# Shaping a minibinder for a RimI-like enzyme

A phenylalanine, followed by a proline, another phenylalanine and another proline, marks a loop at the binding site of our target, the ribosomal protein S18 acetylase RimI-like enzyme from Actinoplanes. All structures and outcomes here are computed predictions, and none comes from an assay.

Target sequence: MLRKGFRFTHGYDPSMIELHLENAASMWASRHPGATRGDGYFLTEHPAGARAILLDATASPEKVLALAPNRPLLIEDAFGILPGGTLRMPIMIRDPQHPPTLTPSGVRVTEATDPEELAVAEQVMVDGFPFPAYQPWSPGQALPPSLLRNPGWQFWLARIDSSPAAAAYTFDDGTTTGVYWLATMPEHRSRGAARAILSTAIAARPDRPFTLVATEAGRPLYESLGFTTATTTTWQTRPPVQQPQPPPHPAKAG

Starting minibinder, 90 residues: DEFDFDFDDDDEDFKEFAKFLMKLFSSDGDEDSKKAVKSFIKWLKKHKNFKNWIKSFNDADISEALLGFMTEYLEFKKEHPDLFPKRKRR

Here is the predicted structure of the unmutated complex.
């Protein structure tokens, strides 16, 4: 059962859950070519594994669980139709009519608009929440400079005392702006850098609703900026289901 | 679902992190799966980035973090096949 969401002024009133799901699918499609859509789901392949997003409740649970059989699969299910998922994460939405918030003093936020600035923001993202998939890191590995040519992508960098402190990116799909990969360097945590990035990104798109998927511990920050929980979404992983030597061709017939 | 790990006594961030990973990777009611994920968490504790993960978990965007943890979990399974028997009869 979907929860009621915010209303829009563009002549139609989609649920707030759908705003997040479509933004996330569009972001991943723009980031990773080869993404596909099926009945009620979005699928992308990724070096780390495959990712599926349920787009509506008509998706077939059996078909979704069979996707990408040779890969670990990460599944977002905002409709509760799959068995087995127990990790629930808030989908949070900010109404564009919410009053603006102030950027914390002592934090300088800039938008990265060229490859050198992007590389600085990328390094903060991969080092602020480091994973082996991006280590050893090289510039453009996770966020290639070609993304700068897509007007929906914006990259944000916060500095404290001239040092890179936090970074994130936002993706505007023409309806909604989603917040992704918000990361703070360990030595700069709890100094307002993440808040400064969010306040600046929101101010740059004052007519957009904003969406994100939060941890429970992150909710107080987002609530202070006007985000409210629209619903929770269930996340689960599915291990590879193929034998060690799968058939090369018929296994993709799905 | 709370876990009693004998790690840092005052680290509520670790407790939330451990609960998060247990919900992400363990199978429904499978005690061997839960033991394997507990071993995975202890294995992660040895990682040079572990304290950063714990501290940044509350501020990070979830989808990129989940893909990263899937990669670590796959590596752990390769290194510890004895914790992941081929089949458990149900």
């Amino acid at each position: 059962m979907l929860r009621k969401g915010f209303r829009f002024t563009h002549g139609y009133d989609p649920s707030m859950i759908e705003l997040h799901l479509e933004n996330a699918a569009s972001m991943w499609a723009s980031r990773h070519p080869g993404a596909t859509r099926g009945d009620g789901y979005f699928l992308t392949e990724h070096p780390a594994g495959a990712r599926a997003i349920l787009l509506d409740a008509t998706a077939s649970p059996e078909k979704v669980l069979a996707l990408a059989p040779n890969r670990p699969l990460l599944i977002e299910d905002a409709f509760g139709i799959l068995p087995g998922g127990t990790l629930r994460m808030p989908i949070m939405i900010r109404d564009p009519q919410h009053p603006p918030t102030l950027t914390p003093s002592g934090v300088r936020v800039t938008e990265a608009t060229d490859p050198e600035e992007l590389a600085v923001a990328e390094q903060v993202m991969v080092d602020g929440f480091p994973f082996p998939a991006y280590q050893p890191w090289s510039p453009g590995q996770a966020l290639p400079p070609s993304l700068l040519r897509n007007p929906g992508w914006q990259f944000w960098l916060a500095r404290i005392d001239s040092s890179p402190a936090a970074a994130a990116y936002t993706f505007d799909d023409g309806t909604t702006t989603g917040v992704y990969w918000l990361a703070t360097m360990p030595e700069h945590r709890s100094r307002g850098a993440a808040r400064a990035i969010l306040s600046t990104a929101i101010a740059a798109r004052p007519d957009r609703p904003f969406t994100l998927v939060a941890t429970e511990a992150g909710r107080p920050l987002y609530e202070s900026l006007g985000f409210t929980t629209a619903t929770t979404t269930t996340w689960q992983t599915r291990p590879p289901v193929q034998q060690p030597q799968p058939p090369p061709h018929p296994a993709k017939a799905g | 679902d709370e876990f009693d790990f004998d790690f840092d006594d005052d680290d509520e961030d670790f407790k939330e992190f451990a609960k998060f990973l247990m919900k992400l990777f363990s199978s429904d009611g499978d005690e061997d799966s839960k033991k394997a994920v507990k071993s995975f968490i202890k294995w992660l504790k040895k990682h040079k980035n572990f304290k950063n993960w714990i501290k940044s978990f509350n501020d990070a965007d979830i989808s990129e973090a989940l893909l990263g943890f899937m990669t670590e979990y796959l590596e752990f399974k390769k290194e510890h096949p004895d914790l992941f028997p081929k089949r458990k009869r149900r």

Each design mutates the best binder so far, called the parent sequence, and is compared with it. Mutations carry forward only where stated.

## Helices 3 and 4 and their surroundings

In what direction, if any, would N49→D move predicted binding?

Result: It stays about the same. N49, in binder helix 3, rests against target P130, whereas aspartate finds no stable partner. Binder W53 also leaves target F129. Neither contact appears essential.

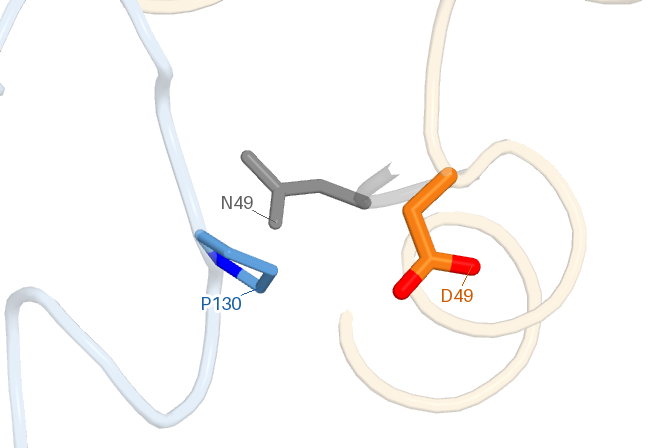
N49→D beside target P130, with the old side chain gray, the new one orange and target residues blue. Throughout, dashed lines are the polar contacts of just the one model drawn; the text follows the consensus of the predictions, so the two can differ.

What is the predicted verdict on L67→H?

Result: Neutral. In binder helix 4, leucine lies against target W28, H46 and L74. Histidine trades W28 for A48 and R51, and binder F57 loses target T215. This position seems to tolerate a more polar ring.

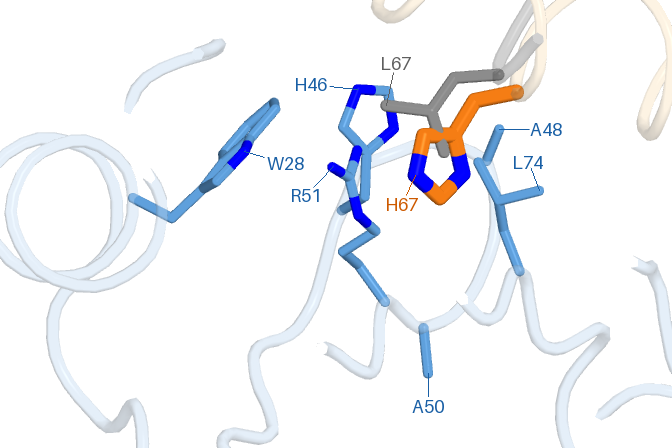
L67→H among target W28, H46, A48, R51 and L74.

How should K23→F/D28→E/A60→F rank against the parent sequence in predicted binding?

Result: Far below it. In binder helix 1, F23 keeps lysine's contacts with target T86 and L87. Binder loop residue 28 only grazes the target in either form. In another binder loop, A60 skims target L182, while F60 leans on target F129. These contacts do not explain the drop, and no single mutation can be blamed.

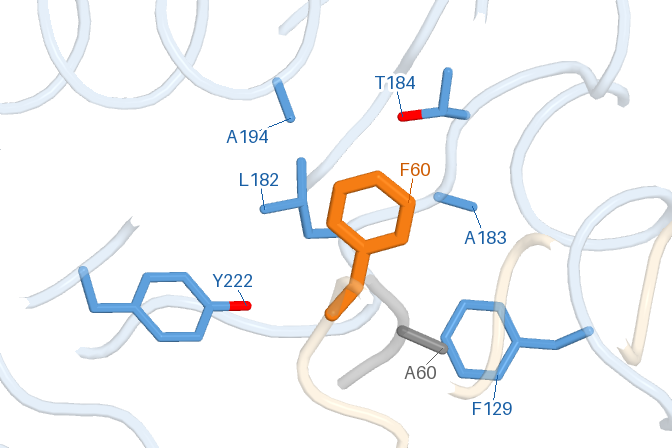
A60→F near target F129 and L182.

Suppose S63→E/E64→F/K77→V were present. Would the predicted binding become poorer?

Result: Yes, poorer. All three lie in binder helix 4. E63 keeps serine's contact with target W235, adding a hydrogen bond to target W28 and a salt bridge to R51. V77 loses a faint touch on target P239. F64 spreads across nearby target aromatics but gives up glutamate's salt bridge to target R31. Losing that charge pair may outweigh the gains, though it is not tested alone.

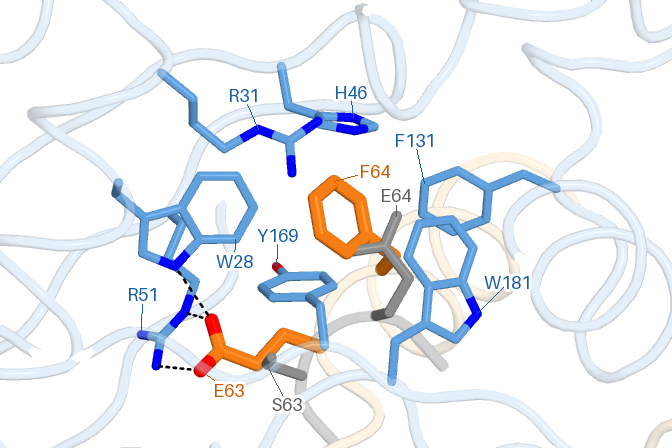
E64→F and S63→E near target W28, R31, R51 and W181.

Which way, if any, would N58→K shift predicted binding?

Result: Upward. This binder helix 3 position still touches target A217 and gains a backbone hydrogen bond with target T215, while binder F57 settles against target F129. No salt bridge appears, so better seating of the helix is a plausible cause. N58→K joins the parent sequence.

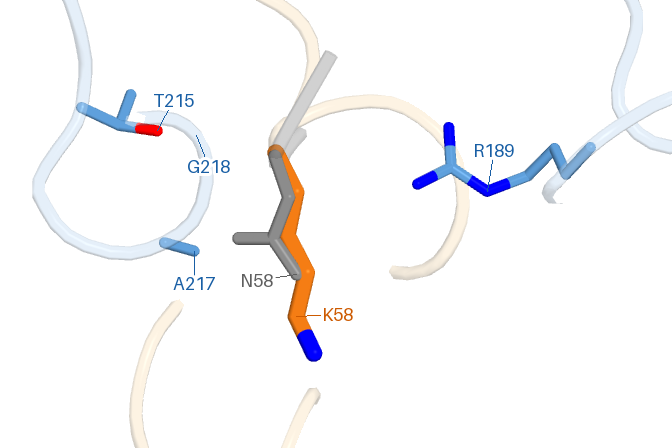
N58→K beside target T215 and A217.

## The target's strands and phenylalanine loop

What verdict do the predictions give on K23→N?

Result: Neutral. Asparagine preserves binder helix 1's backbone hydrogen bond with target T86 and its packing against T86 and L87. It adds another hydrogen bond to T86 without evident benefit. Lysine's charge seems dispensable here.

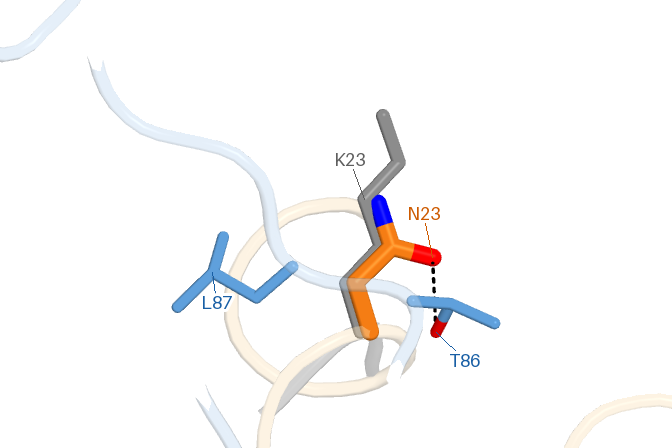
K23→N beside target T86 and L87.

Where should L67→F rank in predicted binding?

Result: Level with the parent sequence. The larger ring keeps leucine's partners and also reaches target A50 and R51. Meanwhile, binder L24 loses target Q236, and binder S63 loses target W235. The gains and losses may cancel.

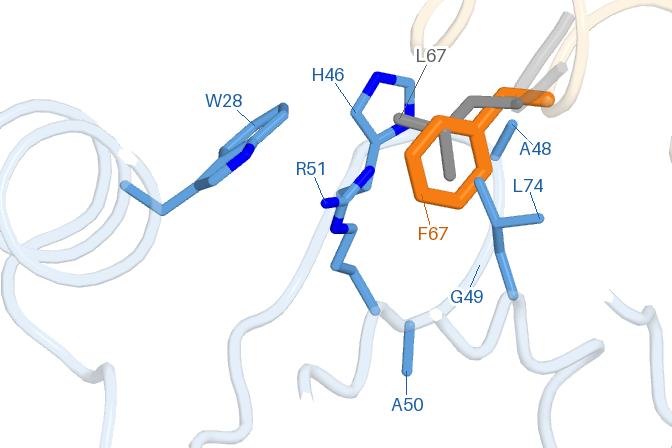
L67→F among target W28, H46, A50, R51 and L74.

With H47→D in place, would this be a poorer binder in the model?

Result: No, about as good as before. This binder loop histidine only brushes target P132, and aspartate makes no lasting contact, so there is probably little to lose.

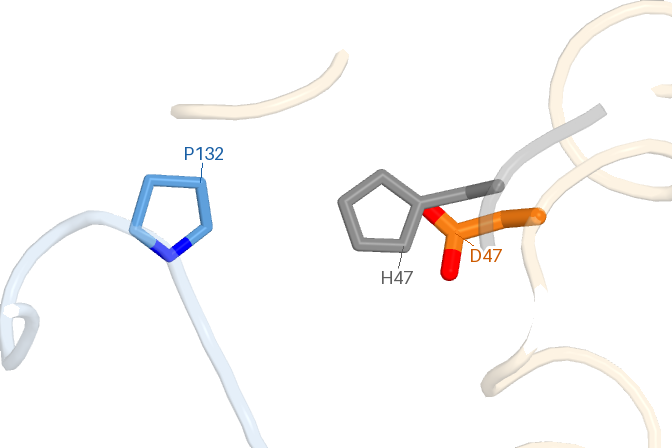
H47→D near target P132.

In what direction, if any, would F57→Y/A60→V/K77→R move predicted binding?

Result: In neither direction. Binder Y57 retains target F129 and adds T215. Binder V60 exchanges alanine's packing and backbone hydrogen bond with target Y222 for contact with target F129. Binder R77, like lysine, just skims target P239. These fairly conservative mutations are tolerated together.

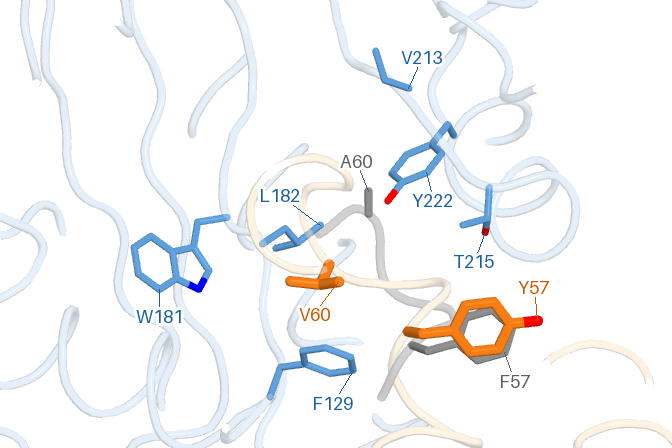
A60→V and F57→Y near target F129, T215 and Y222.

What is the predicted verdict on F69→E?

Result: Strongly detrimental. In binder helix 4, F69 nestles against target F129 and F131. With glutamate, the model cannot place the binder confidently, so there are no new contacts to interpret. Replacing an aromatic ring with a charge probably disrupts this hydrophobic cluster.

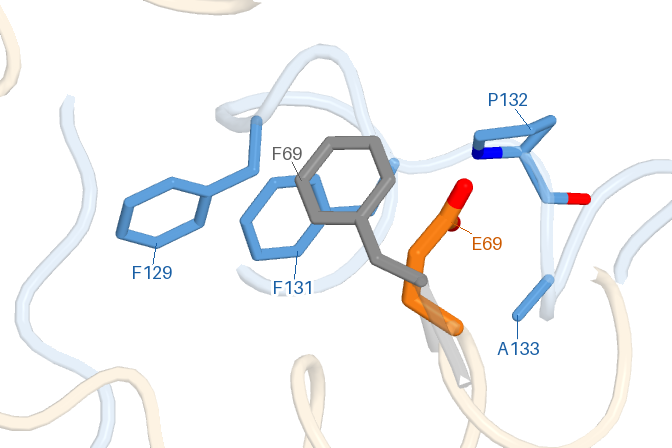
F69→E with target F129, F131 and P132.

## Around the target's R31 and P72

How should K55→R/A60→S/E64→A rank in predicted binding?

Result: Far below the parent sequence. R55, in binder helix 3, keeps lysine's contacts with target R189. Binder S60 retains the backbone bond to target Y222 and adds a hydrogen bond to the backbone of target L182. Binder A64 forfeits glutamate's salt bridge to target R31 and hydrogen bond to target H46. That loss is a likely contributor, although binder S56 and F57 also lose their hold on target G128 and F129, respectively.

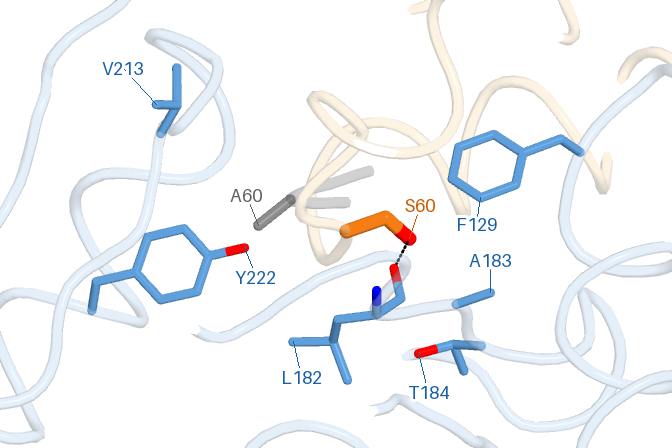
A60→S near target L182 and Y222.

Suppose F20→M/M70→Y/Y73→F were present. Would the predicted binding become poorer?

Result: No, better. M20, in binder helix 1, keeps phenylalanine's packing against target L87 and M89. In helix 4, binder Y70 retains target P72 and T237 and trades L73 and L74 for R238 and P239. Binder residue 73 has no stable target contact in either form.

Elsewhere, binder E16 gains hydrogen bonds to the backbone of target E216 and A217, while binder S56 releases target G128 and F129. Tyrosine's broad ring may suit the proline-flanked surface, but the credit belongs to the set. All three mutations join the parent sequence.

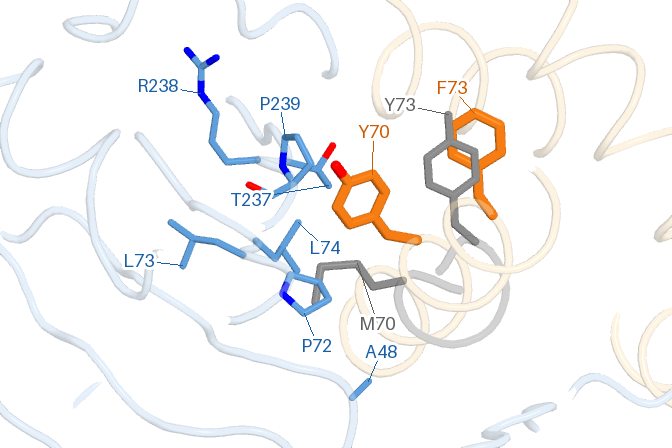
M70→Y and Y73→F near target P72, T237, R238 and P239.

Which way, if any, would E64→R/L67→G/E72→K shift predicted binding?

Result: Downward. Binder R64 gains a hydrogen bond to target Y169 but puts a positive charge beside target R31, where glutamate forms a salt bridge. Binder G67 loses most of leucine's packing along target H46, A48–A50, P72 and L74. Binder K72 still touches target P132, and the binder shifts position. Repulsion, lost packing and glycine's weak helix preference could each contribute.

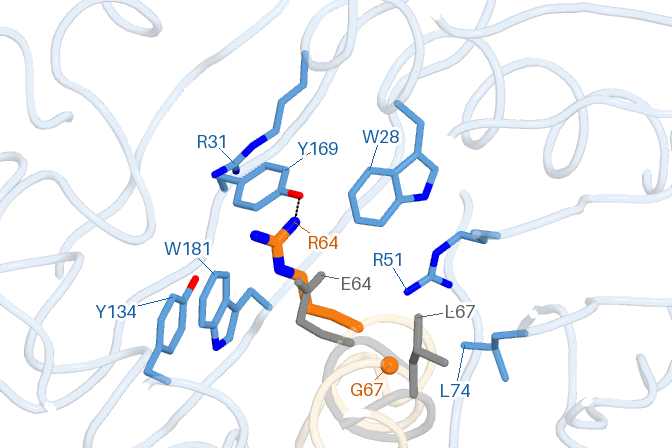
E64→R and L67→G near target R31, L74 and Y169.

## The rim and the R31 patch

What verdict do the predictions give on K78→M?

Result: Detrimental. K78, in binder helix 4, only grazes target P246, and methionine has no regular partner. Binder F57 also loses target A217. Such small contact changes leave the decline unexplained.

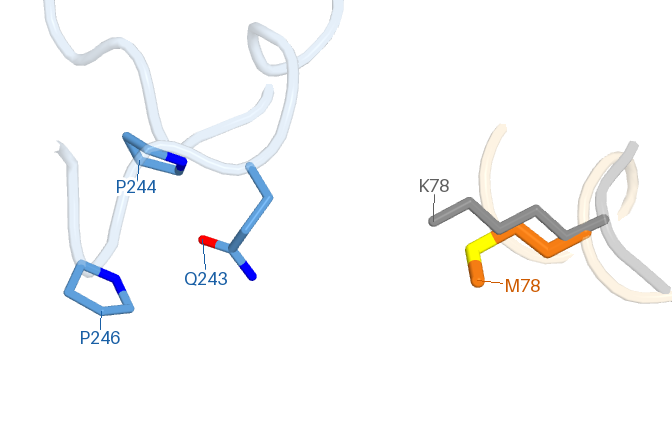
K78→M near target P244 and P246.

Where should N52→R rank in predicted binding?

Result: Level with the parent sequence. In binder helix 3, asparagine skims target P186, whereas arginine lies against it and forms a salt bridge with target E187. Binder D61 loses its packing on target W181. That loss may offset the new charge pair, or the pair may simply contribute little.

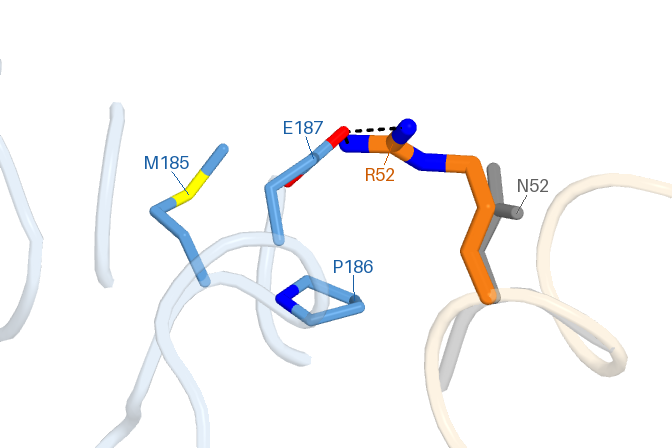
N52→R beside target P186 and E187.

With F25→E/K58→A/E64→Y in place, would this be a poorer binder in the model?

Result: Yes, much poorer. In the parent sequence, F25 of binder helix 1 rests on target T237, binder K58 meets target A217, and binder E64 pairs with target R31 amid aromatic rings. The variant has no reliable predicted placement. Altering all three sites may remove too much support, but their separate effects are unknown.

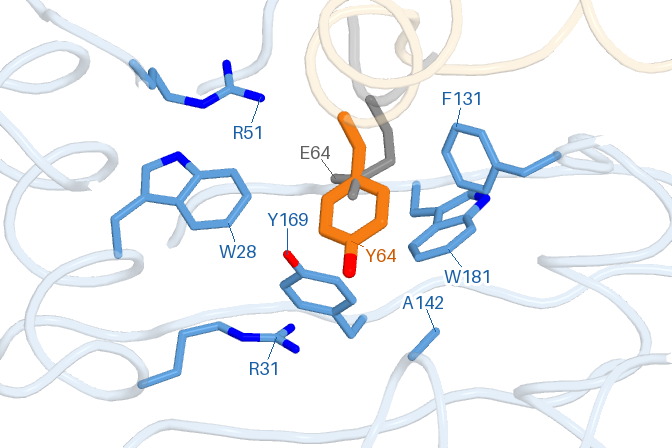
E64→Y with target W28, R31, F131 and W181.

## What this target wants

The best design overall carries F20→M/N58→K/M70→Y/Y73→F. It is predicted to bind better than the starting sequence, with a confidently modelled interface.

Final sequence: DEFDFDFDDDDEDFKEFAKMLMKLFSSDGDEDSKKAVKSFIKWLKKHKNFKNWIKSFKDADISEALLGFYTEFLEFKKEHPDLFPKRKRR

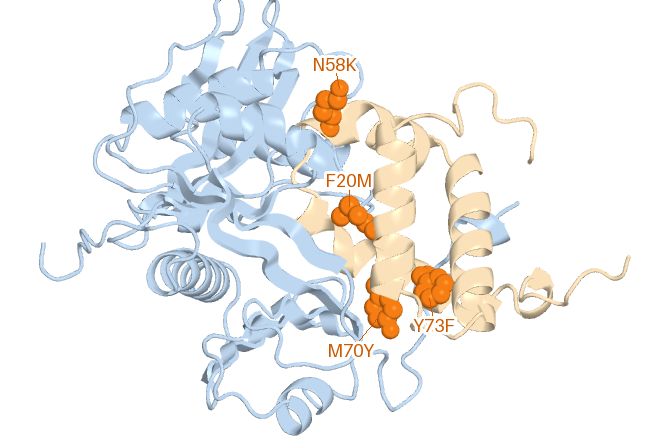
The final complex, with the target pale blue, the binder pale orange and side chains that differ from the start as orange spheres.

The predictions favor hydrophobic packing against the target's F129–P132 loop, supplied by binder W53, A65 and F69. Of these, only F69 is tested, and its ring should not give way to an acid. They also favor glutamate at binder position 64, opposite target R31. Every design replacing it fares worse, although each carries other mutations too.

Lysine is favored over asparagine at binder 58, beside target A217. Binder 67 accepts leucine, histidine or phenylalanine, while glycine appears only in a poorer combination. Binder Y70, against target P72 and T237–P239, is favored together with M20 and F73. In helix 1, binder M20, L24 and F25 supply nonpolar contacts to the target's strands, though none is tested alone.

Binder positions 47, 49 and 52 tolerate the charged residues tried, but K78 is better kept than changed to methionine. Avoid judging a mutation by added contacts alone, since new salt bridges and hydrogen bonds here often come without any predicted gain.